User: How can a binder cover a site where aromatic rings lie among charged side chains, burying the rings while giving the charges suitable partners? My target is the SUKH-4 immunity protein from Micromonospora, or possibly one domain of it.

Target: MGVPVDDLPLPPAFEAVTAWAGAGRVLRAAELDVATWRLPEPQKAALVSCGVPLIDDLVGAVSFHAEPTRYRLAHFDDLDWVYGAAPGTGEVQVWASDGSTRFVNSTINHWLCSLHLVGRWLTSSTVIGRWDEDRQAEEAALAELADLLERIRALDPPAFGDGDHRTHFWPAVLDRWLY

Starting minibinder, 77 residues: MINLTRRQQIKREYGLLVRSIAKSENPEERKVLEDYARSPIGSPSRIMHAIVFMDDDELEVFLDEQKAYLRRKVAEV

Here is the predicted structure of the unmutated complex.
Amino acid sequence: MGVPVDDLPLPPAFEAVTAWAGAGRVLRAAELDVATWRLPEPQKAALVSCGVPLIDDLVGAVSFHAEPTRYRLAHFDDLDWVYGAAPGTGEVQVWASDGSTRFVNSTINHWLCSLHLVGRWLTSSTVIGRWDEDRQAEEAALAELADLLERIRALDPPAFGDGDHRTHFWPAVLDRWLY
Amino acid sequence: MINLTRRQQIKREYGLLVRSIAKSENPEERKVLEDYARSPIGSPSRIMHAIVFMDDDELEVFLDEQKAYLRRKVAEV
């Protein structure tokens, strides 16, 4: 399985991510924290240059640790599931403490771009908090969600696979902010 | 016409109940939701875990139980 390295998206700029996430809510790796990680250099550079944004109900804490089978990047709040990157490829998965997993994104760069799209939408949308007011408000929120899903699918088609929420993270969670 | 999947409809029904309690004019009802979210039963982490990892049948049972719990606690107010 070879997504060519030259198809790797550029990560968002730190300043662009900070603009919606807020000061102090984008945590960058130090170069020394990731220097020895067995990953392509552009992906390690993305963790340093872009960082990982905190996003309520999605990214609760950020840490950069090598573990026996993965490089830990972040986790949901005070909990049992962890975002991590596979050595070699940088494929991002989430693991729950019970051993359950979901594929998240093809690489760290795809993951950071996906977080940027979702986070910017969550902070800029005027309709997601109003979906329950009436049918028209719900339709507007669903239309924004459909556009967001298409942007993520275009960015990283493997992240959706066949859309199966049982194997893929983004299909499982994207409408959570409505429902 | 909005075409929701079965999974989306299951989540929607739970979400409507939660939002109705959150918007209640009765502060004791709003407190039910606050206590629920801090509890092991309804913590945001547990709800999100179910949404990510359960299949449709399991999620339906789980969220039906969550709705029943919330309705009981609100009725006790």

Expert: The starting design sets helix 1 against a largely acidic stretch and helix 3 against an aromatic patch bordered by arginines. All structures and binding effects here are computed rather than measured. Of the residues I name, those numbered 57 and up are the target's, and the rest are the binder's. Each candidate is compared with the template, the best design so far.

User: Would you keep p.Lys23Arg/p.Met48Ala/p.Met54Gly or drop it?

Expert: Drop it; predicted binding suffers. Met48 in helix 3 rests against target Asp57, Phe76, Trp81 and Arg176, whereas alanine reaches only Trp81. That lost packing is the likeliest cause, since Arg23 preserves the salt bridge to target Asp132 and Met54 has little contact to lose.

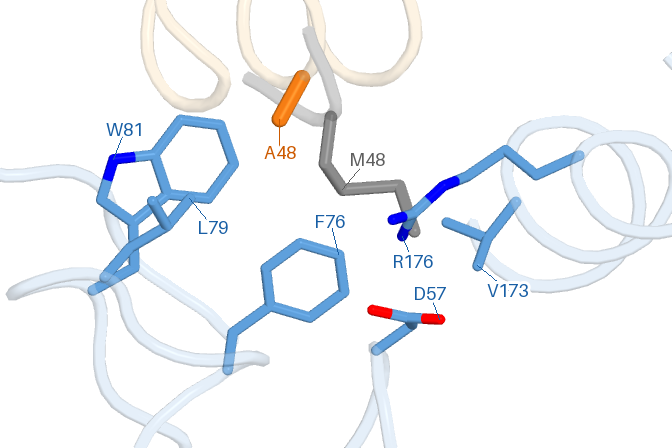
The change p.Met48Ala near target Phe76, Trp81 and Arg176, with the old side chain gray, the new one orange and target residues blue. Each close-up shows one of several predicted models, with close polar atoms joined by dashes; the text goes by what most predictions agree on, which may be fewer bonds.

User: Is p.Arg7Lys/p.Phe53Tyr/p.Met54Phe a better binder than the template?

Expert: No, it is predicted to be poorer. Phe53, at the end of helix 3, lies on target Ala96, Ser100, Thr101 and Arg102. Tyrosine keeps only Arg102 and hydrogen-bonds to Trp81, perhaps a poor exchange for that packing. Lys7 still contacts target His165, and Phe54 adds a backbone hydrogen bond there.

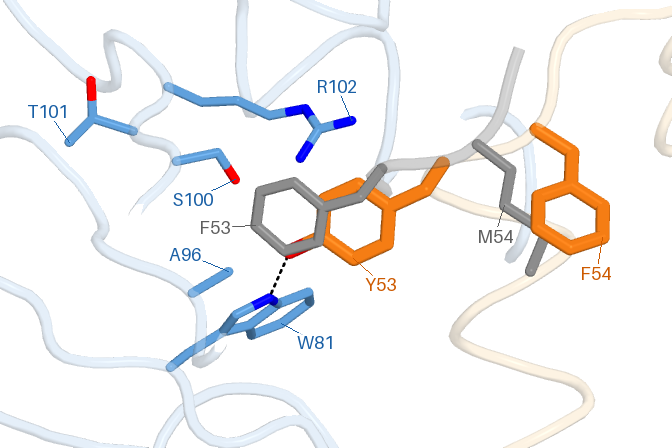
The changes p.Phe53Tyr/p.Met54Phe, with target Trp81, Ala96 and Arg102.

User: Where does p.Lys11Leu/p.Gly15Ser/p.Glu28Lys land relative to the template?

Expert: Above it in predicted binding, so it becomes the template. In helix 1, Leu11 trades a salt bridge with target Asp175 for packing against it. Where glycine only grazes target Trp131, Ser15 contacts Trp131 and Tyr179 and hydrogen-bonds to Arg176 and the Tyr179 backbone. Filling that gap with a small polar group plausibly helps, though its effect is not isolated. Lys28 makes no lasting contact.

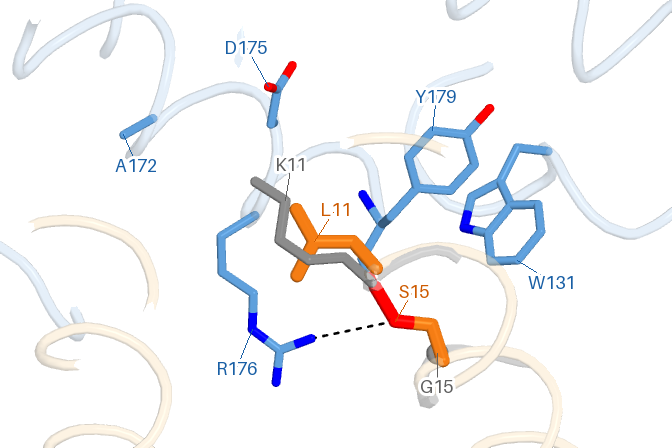
The changes p.Lys11Leu/p.Gly15Ser, with target Trp131, Asp175, Arg176 and Tyr179.

User: Which direction does affinity move with p.Ile2Tyr/p.Gln8Glu/p.Leu11Ile?

Expert: Downward, as modelled. Gln8 in helix 1 hydrogen-bonds to target Asp175, while glutamate puts a negative charge beside that acid and probably repels it. In the opening loop, Tyr2 keeps target Leu142 but exchanges Glu138 and Glu139 for Ala143. Ile11 hardly reaches Asp175.

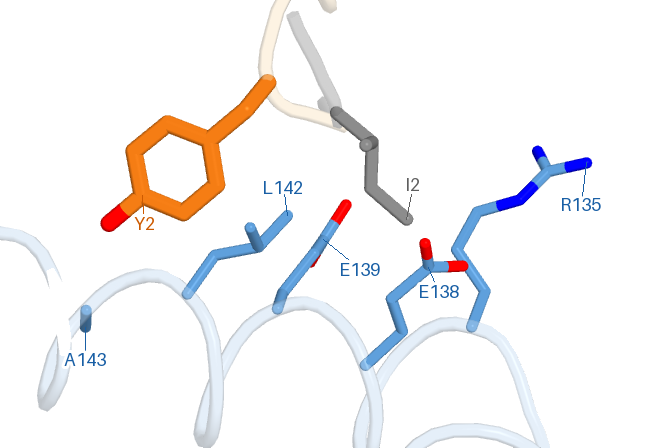
The change p.Ile2Tyr, with target Glu138, Glu139, Leu142 and Ala143.

User: My colleague thinks p.Glu29Val/p.Ser45Leu/p.Ile51Val binds more poorly than the template. Is that true?

Expert: No, it is predicted to bind more strongly, and it becomes the template. Ser45 in helix 3 only skims the target, but leucine settles against Phe76, Asp80 and Trp81. Covering those rings with a nonpolar side chain may contribute, although the changes come together. Val51 retains target Ala172 and Arg176, and Val29 stays off the interface.

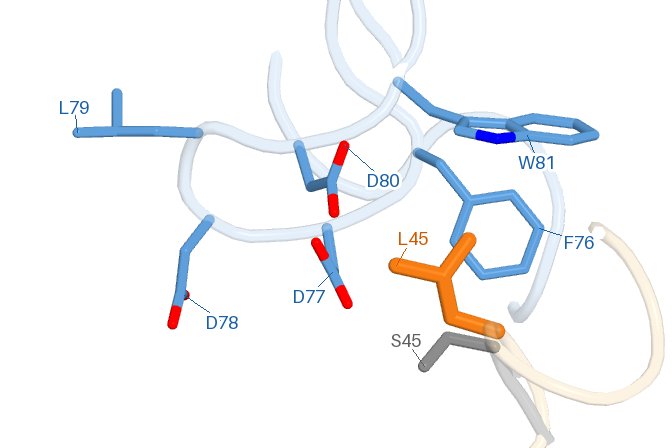
The change p.Ser45Leu, with target Phe76, Asp80 and Trp81.

User: I need a binder at least as good as the template. Does p.Tyr14Ile/p.Arg19Lys/p.Met48Lys clear that bar?

Expert: No, its predicted binding falls short. Lys19 in helix 1 loses arginine's salt bridge to target Asp132 and hydrogen bond to the Gly129 backbone. Lys48 bonds to the Asp57 backbone but leaves Val173 and Arg176, and its charge may be costly among the rings. Ile14 loses a faint contact with Arg176.

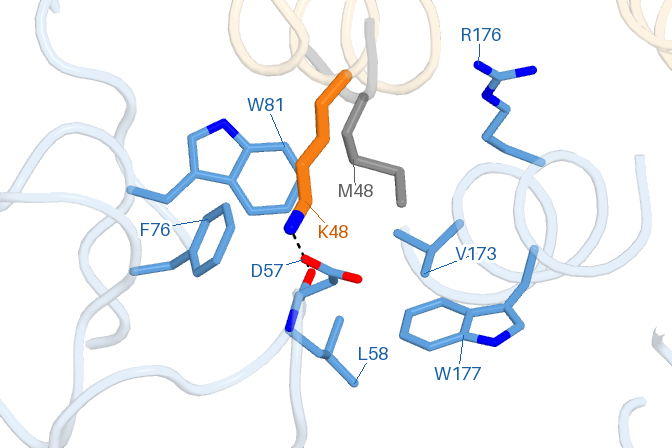
The change p.Met48Lys, with target Asp57, Phe76, Trp81 and Arg176.

User: Should I keep p.Leu45Val/p.His49Lys/p.Val51Asp or drop it?

Expert: Drop it; computed binding suffers. The shorter Val45 loses target Phe76 and Trp81. Lys49 forms a salt bridge with target Asp98, and Asp51 with Arg176, but these apparently cannot repay the lost packing and the cost of drawing charges out of water.

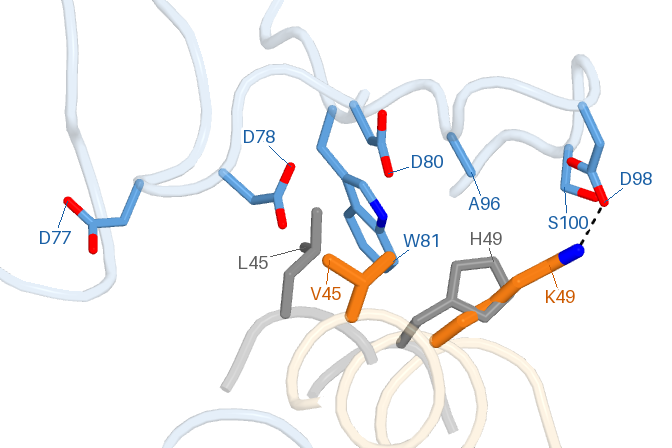
The changes p.Leu45Val/p.His49Lys, with target Asp80, Trp81 and Asp98.

User: Does p.Arg12Tyr/p.Pro44His/p.Phe53Ser make a better binder?

Expert: No, a far poorer one by prediction. This candidate cannot be placed reliably on the target, so its contacts are unknown. It removes both Arg12, which pairs with target Glu138 and lies against Trp131 and Tyr179, and the Phe53 ring. Either loss could matter, while Pro44 is only a marginal contact.

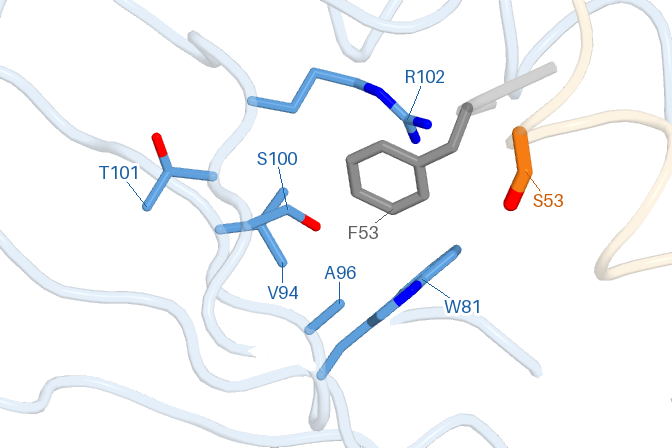
The change p.Phe53Ser, with target Trp81, Ala96 and Arg102.

User: Where does p.Met1Lys/p.His49Tyr/p.Phe53Arg stand against the template?

Expert: Below it, as computed. Arg53 abandons phenylalanine's pocket for a salt bridge with target Asp98, and Tyr49 trades Trp81 and the Asp98 hydrogen bond for Asp80. Binder Leu45 and Met48 also lose Phe76, suggesting a looser helix 3. Lys1 remains peripheral.

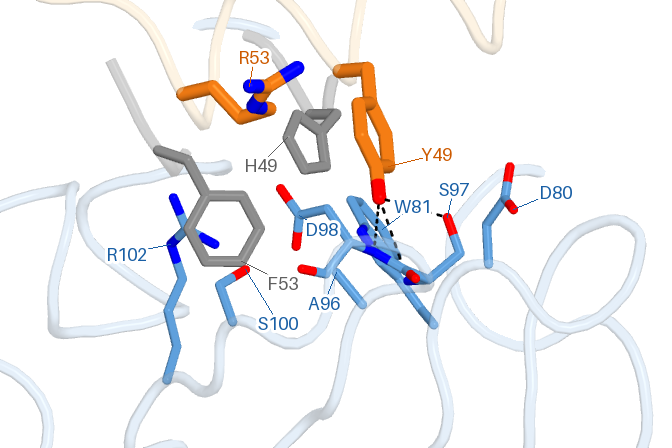
The changes p.His49Tyr/p.Phe53Arg, with target Asp80, Trp81 and Asp98.

User: Which way does affinity go with p.Leu4Tyr/p.Met48Phe/p.Val52Ala?

Expert: Downward, in the prediction. Phe48 adds target Trp177 to methionine's contacts, but binder Leu45, Ile47 and His49 all lose interactions, so the rigid ring may displace its neighbours. Ala52 keeps its backbone bond to target Arg102 without the packing, and Tyr4 leaves Leu142 and Tyr179 for Glu138.

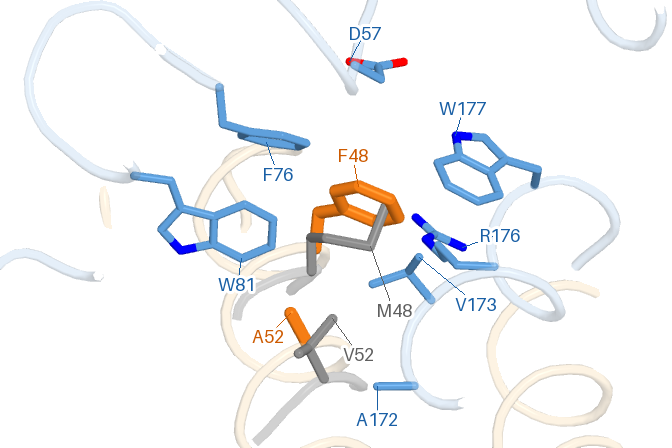
The changes p.Met48Phe/p.Val52Ala, with target Phe76, Trp81 and Trp177.

User: Does p.Leu11Met/p.Arg19Trp/p.Asp56Glu weaken binding, as my colleague suspects?

Expert: Yes, the prediction agrees. Trp19 still lies against target Trp131 and Asp132 but lacks arginine's salt bridge and its bond to the Gly129 backbone, suggesting that packing alone is insufficient here. Met11 keeps leucine's partners, and Glu56 has no stable contact.

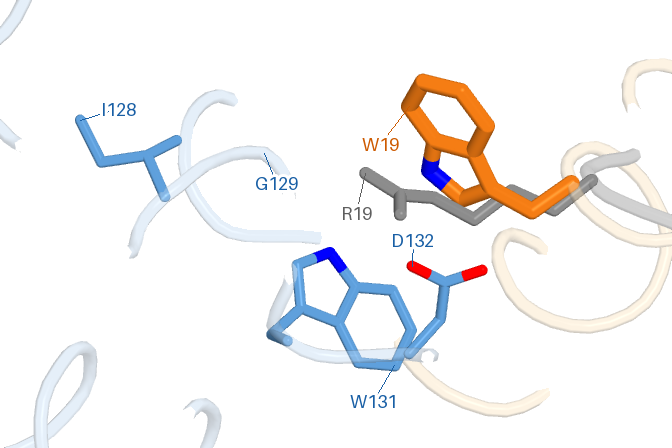
The change p.Arg19Trp, with target Gly129, Trp131 and Asp132.

User: Is p.Gln8Val/p.Arg12Gln/p.Phe53Leu at least as good as the template?

Expert: No, it is predicted to fall far short. No trustworthy bound arrangement emerges, so any explanation is tentative. Valine cannot make the side-chain hydrogen bond to target Asp175, glutamine has no charge to pair with Glu138, and leucine lacks phenylalanine's flat face.

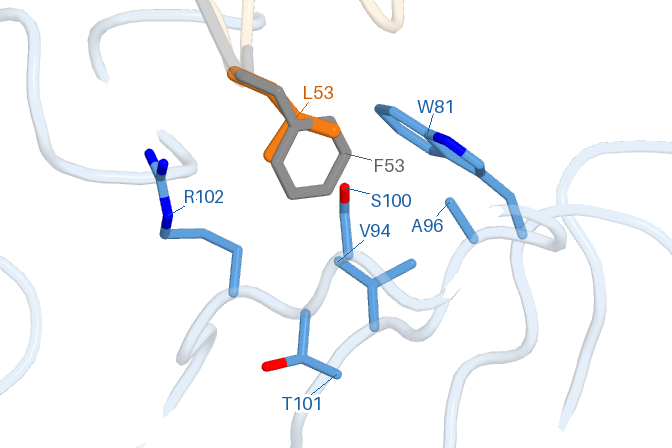
The change p.Phe53Leu laid onto the template's pose, with target Trp81, Ala96 and Arg102.

User: Would you keep or drop p.Gln8Glu/p.Phe53Trp/p.Asp56Leu?

Expert: Drop it; modelled binding suffers greatly. Glu8 again replaces a hydrogen bond with a like charge beside target Asp175. Trp53 retains phenylalanine's partners, though its bulk may disturb helix 3, where Leu45 loses Trp81 and Ile47 loses Arg176. Leu56 merely brushes His165.

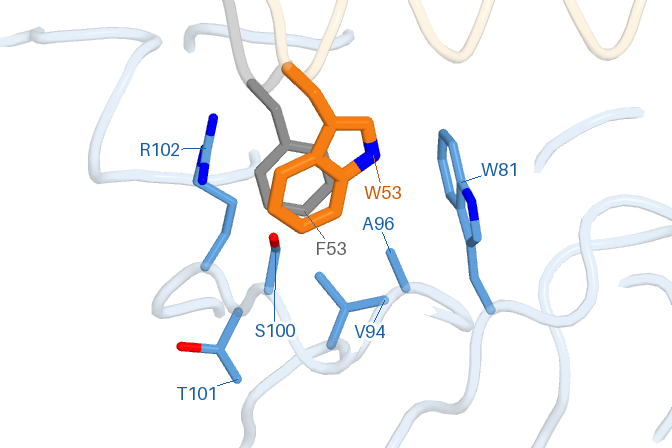
The change p.Phe53Trp, with target Trp81, Thr101 and Arg102.

User: Is p.Leu11Phe/p.Ser15Gln/p.Phe53Tyr a better binder than the template?

Expert: No, it is expected to be far poorer. Phe11 loses target Asp175 and binder Met48 loses Arg176, yet Gln15 and Tyr53 keep their predecessors' partners. The contacts do not explain so large a drop.

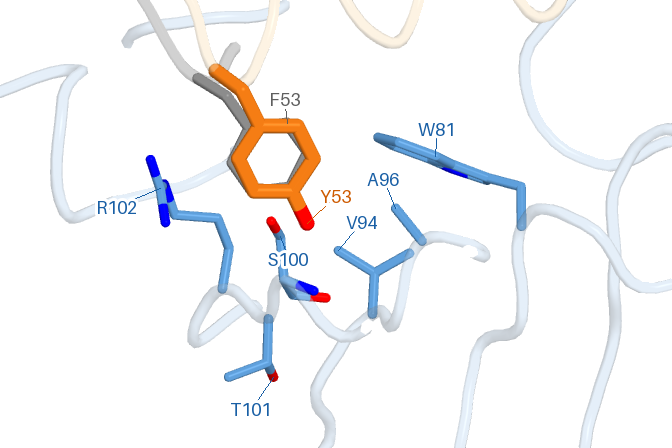
The change p.Phe53Tyr, with target Trp81, Ser100 and Arg102.

User: Where does p.Arg7Gln/p.Leu11His/p.Val52Trp land?

Expert: Far below the template in predicted binding. Trp52 newly reaches target Leu58, Phe169 and Val173, and Gln7 and His11 gain hydrogen bonds. However, position 11 leaves Asp175, and binder Leu45, Ile47 and Met48 each lose packing. The large indole may wedge helix 3 out of place, so added contacts need not mean a better fit.

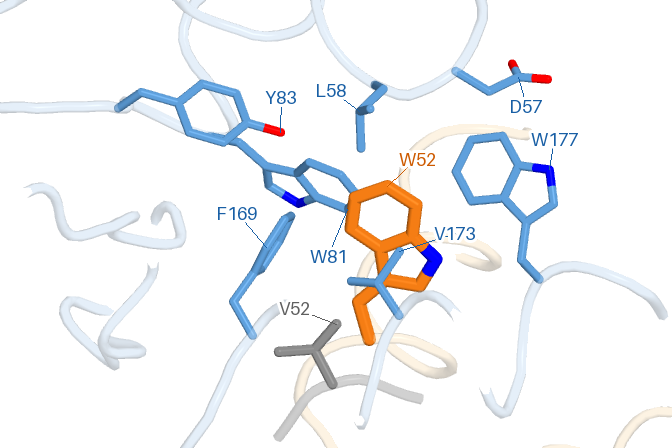
The change p.Val52Trp, with target Leu58, Trp81, Phe169 and Val173.

User: How does affinity move with p.Leu4Asn/p.Arg7Val/p.Leu11Arg?

Expert: Sharply downward, as computed. Asn4 loses target Leu142 and Tyr179, Val7 is out of contact, and Arg11 shifts from Asp175 and Arg176 to Tyr179. Binder Ile2 also sheds packing and Gln8 its hydrogen bond, suggesting that the N-terminal segment loosens without its leucines.

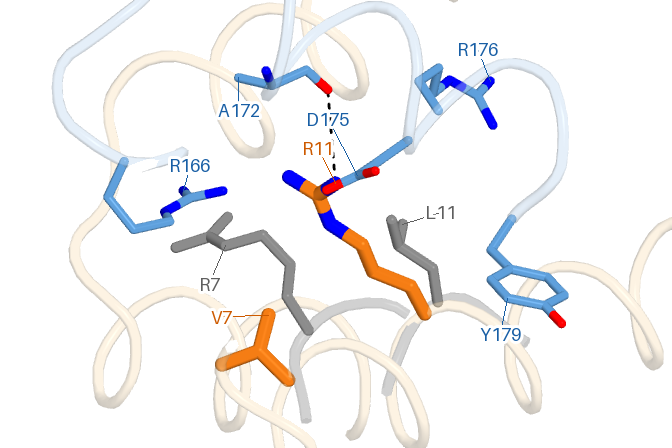
The changes p.Arg7Val/p.Leu11Arg, with target Asp175, Arg176 and Tyr179.

User: My colleague expects poorer binding from p.Arg7Glu/p.Leu16Val/p.Val52Glu. Is that so?

Expert: Yes, predicted binding is weaker. Glu7 brings a like charge close to target Asp175. Glu52 gains a salt bridge with Arg102 but sits against Trp81, Phe169 and Val173, probably poor surroundings for a carboxylate. Val16 keeps the contact with Trp131.

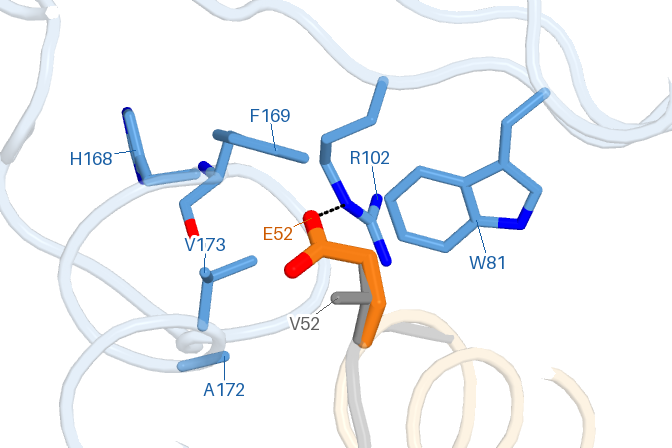
The change p.Val52Glu, with target Trp81, Arg102, Phe169 and Val173.

User: Which design is best overall?

Expert: The template carrying p.Lys11Leu/p.Gly15Ser/p.Glu28Lys/p.Glu29Val/p.Ser45Leu/p.Ile51Val. It is predicted to bind far better than the start, and its interface is modelled with confidence.

Final sequence: MINLTRRQQILREYSLLVRSIAKSENPKVRKVLEDYARSPIGSPLRIMHAVVFMDDDELEVFLDEQKAYLRRKVAEV

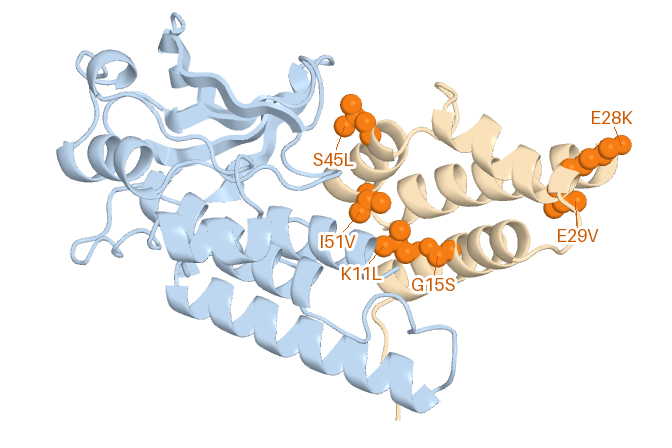
The final complex, with the target pale blue, the binder pale orange and side chains that differ from the start as orange spheres.

User: What does this target want from a binder?

Expert: Because the changes come in groups, each preference is an inference. In the binder's opening loop and helix 1, the predictions favor nonpolar Ile2 and Leu4 by target Leu142, a neutral hydrogen-bonding Gln8 and Leu11 by Asp175, and a small polar Ser15 with Leu16 on Trp131. Arg12 pairs with target Glu138, and Arg19 and Lys23 with Asp132.

In helix 3, they favor Leu45 and a flexible, uncharged Met48 over target Phe76 and Trp81, His49 bonding to Asp98, compact valines at 51 and 52, and Phe53 between Trp81 and Arg102. Every candidate replacing Met48 or Phe53 fares worse.

They disfavor acids near target Asp175, charges among the aromatic rings, shortened nonpolar anchors at 45 and 48, and bulky rings at 48 or 52, even when these bring a new salt bridge or extra contact.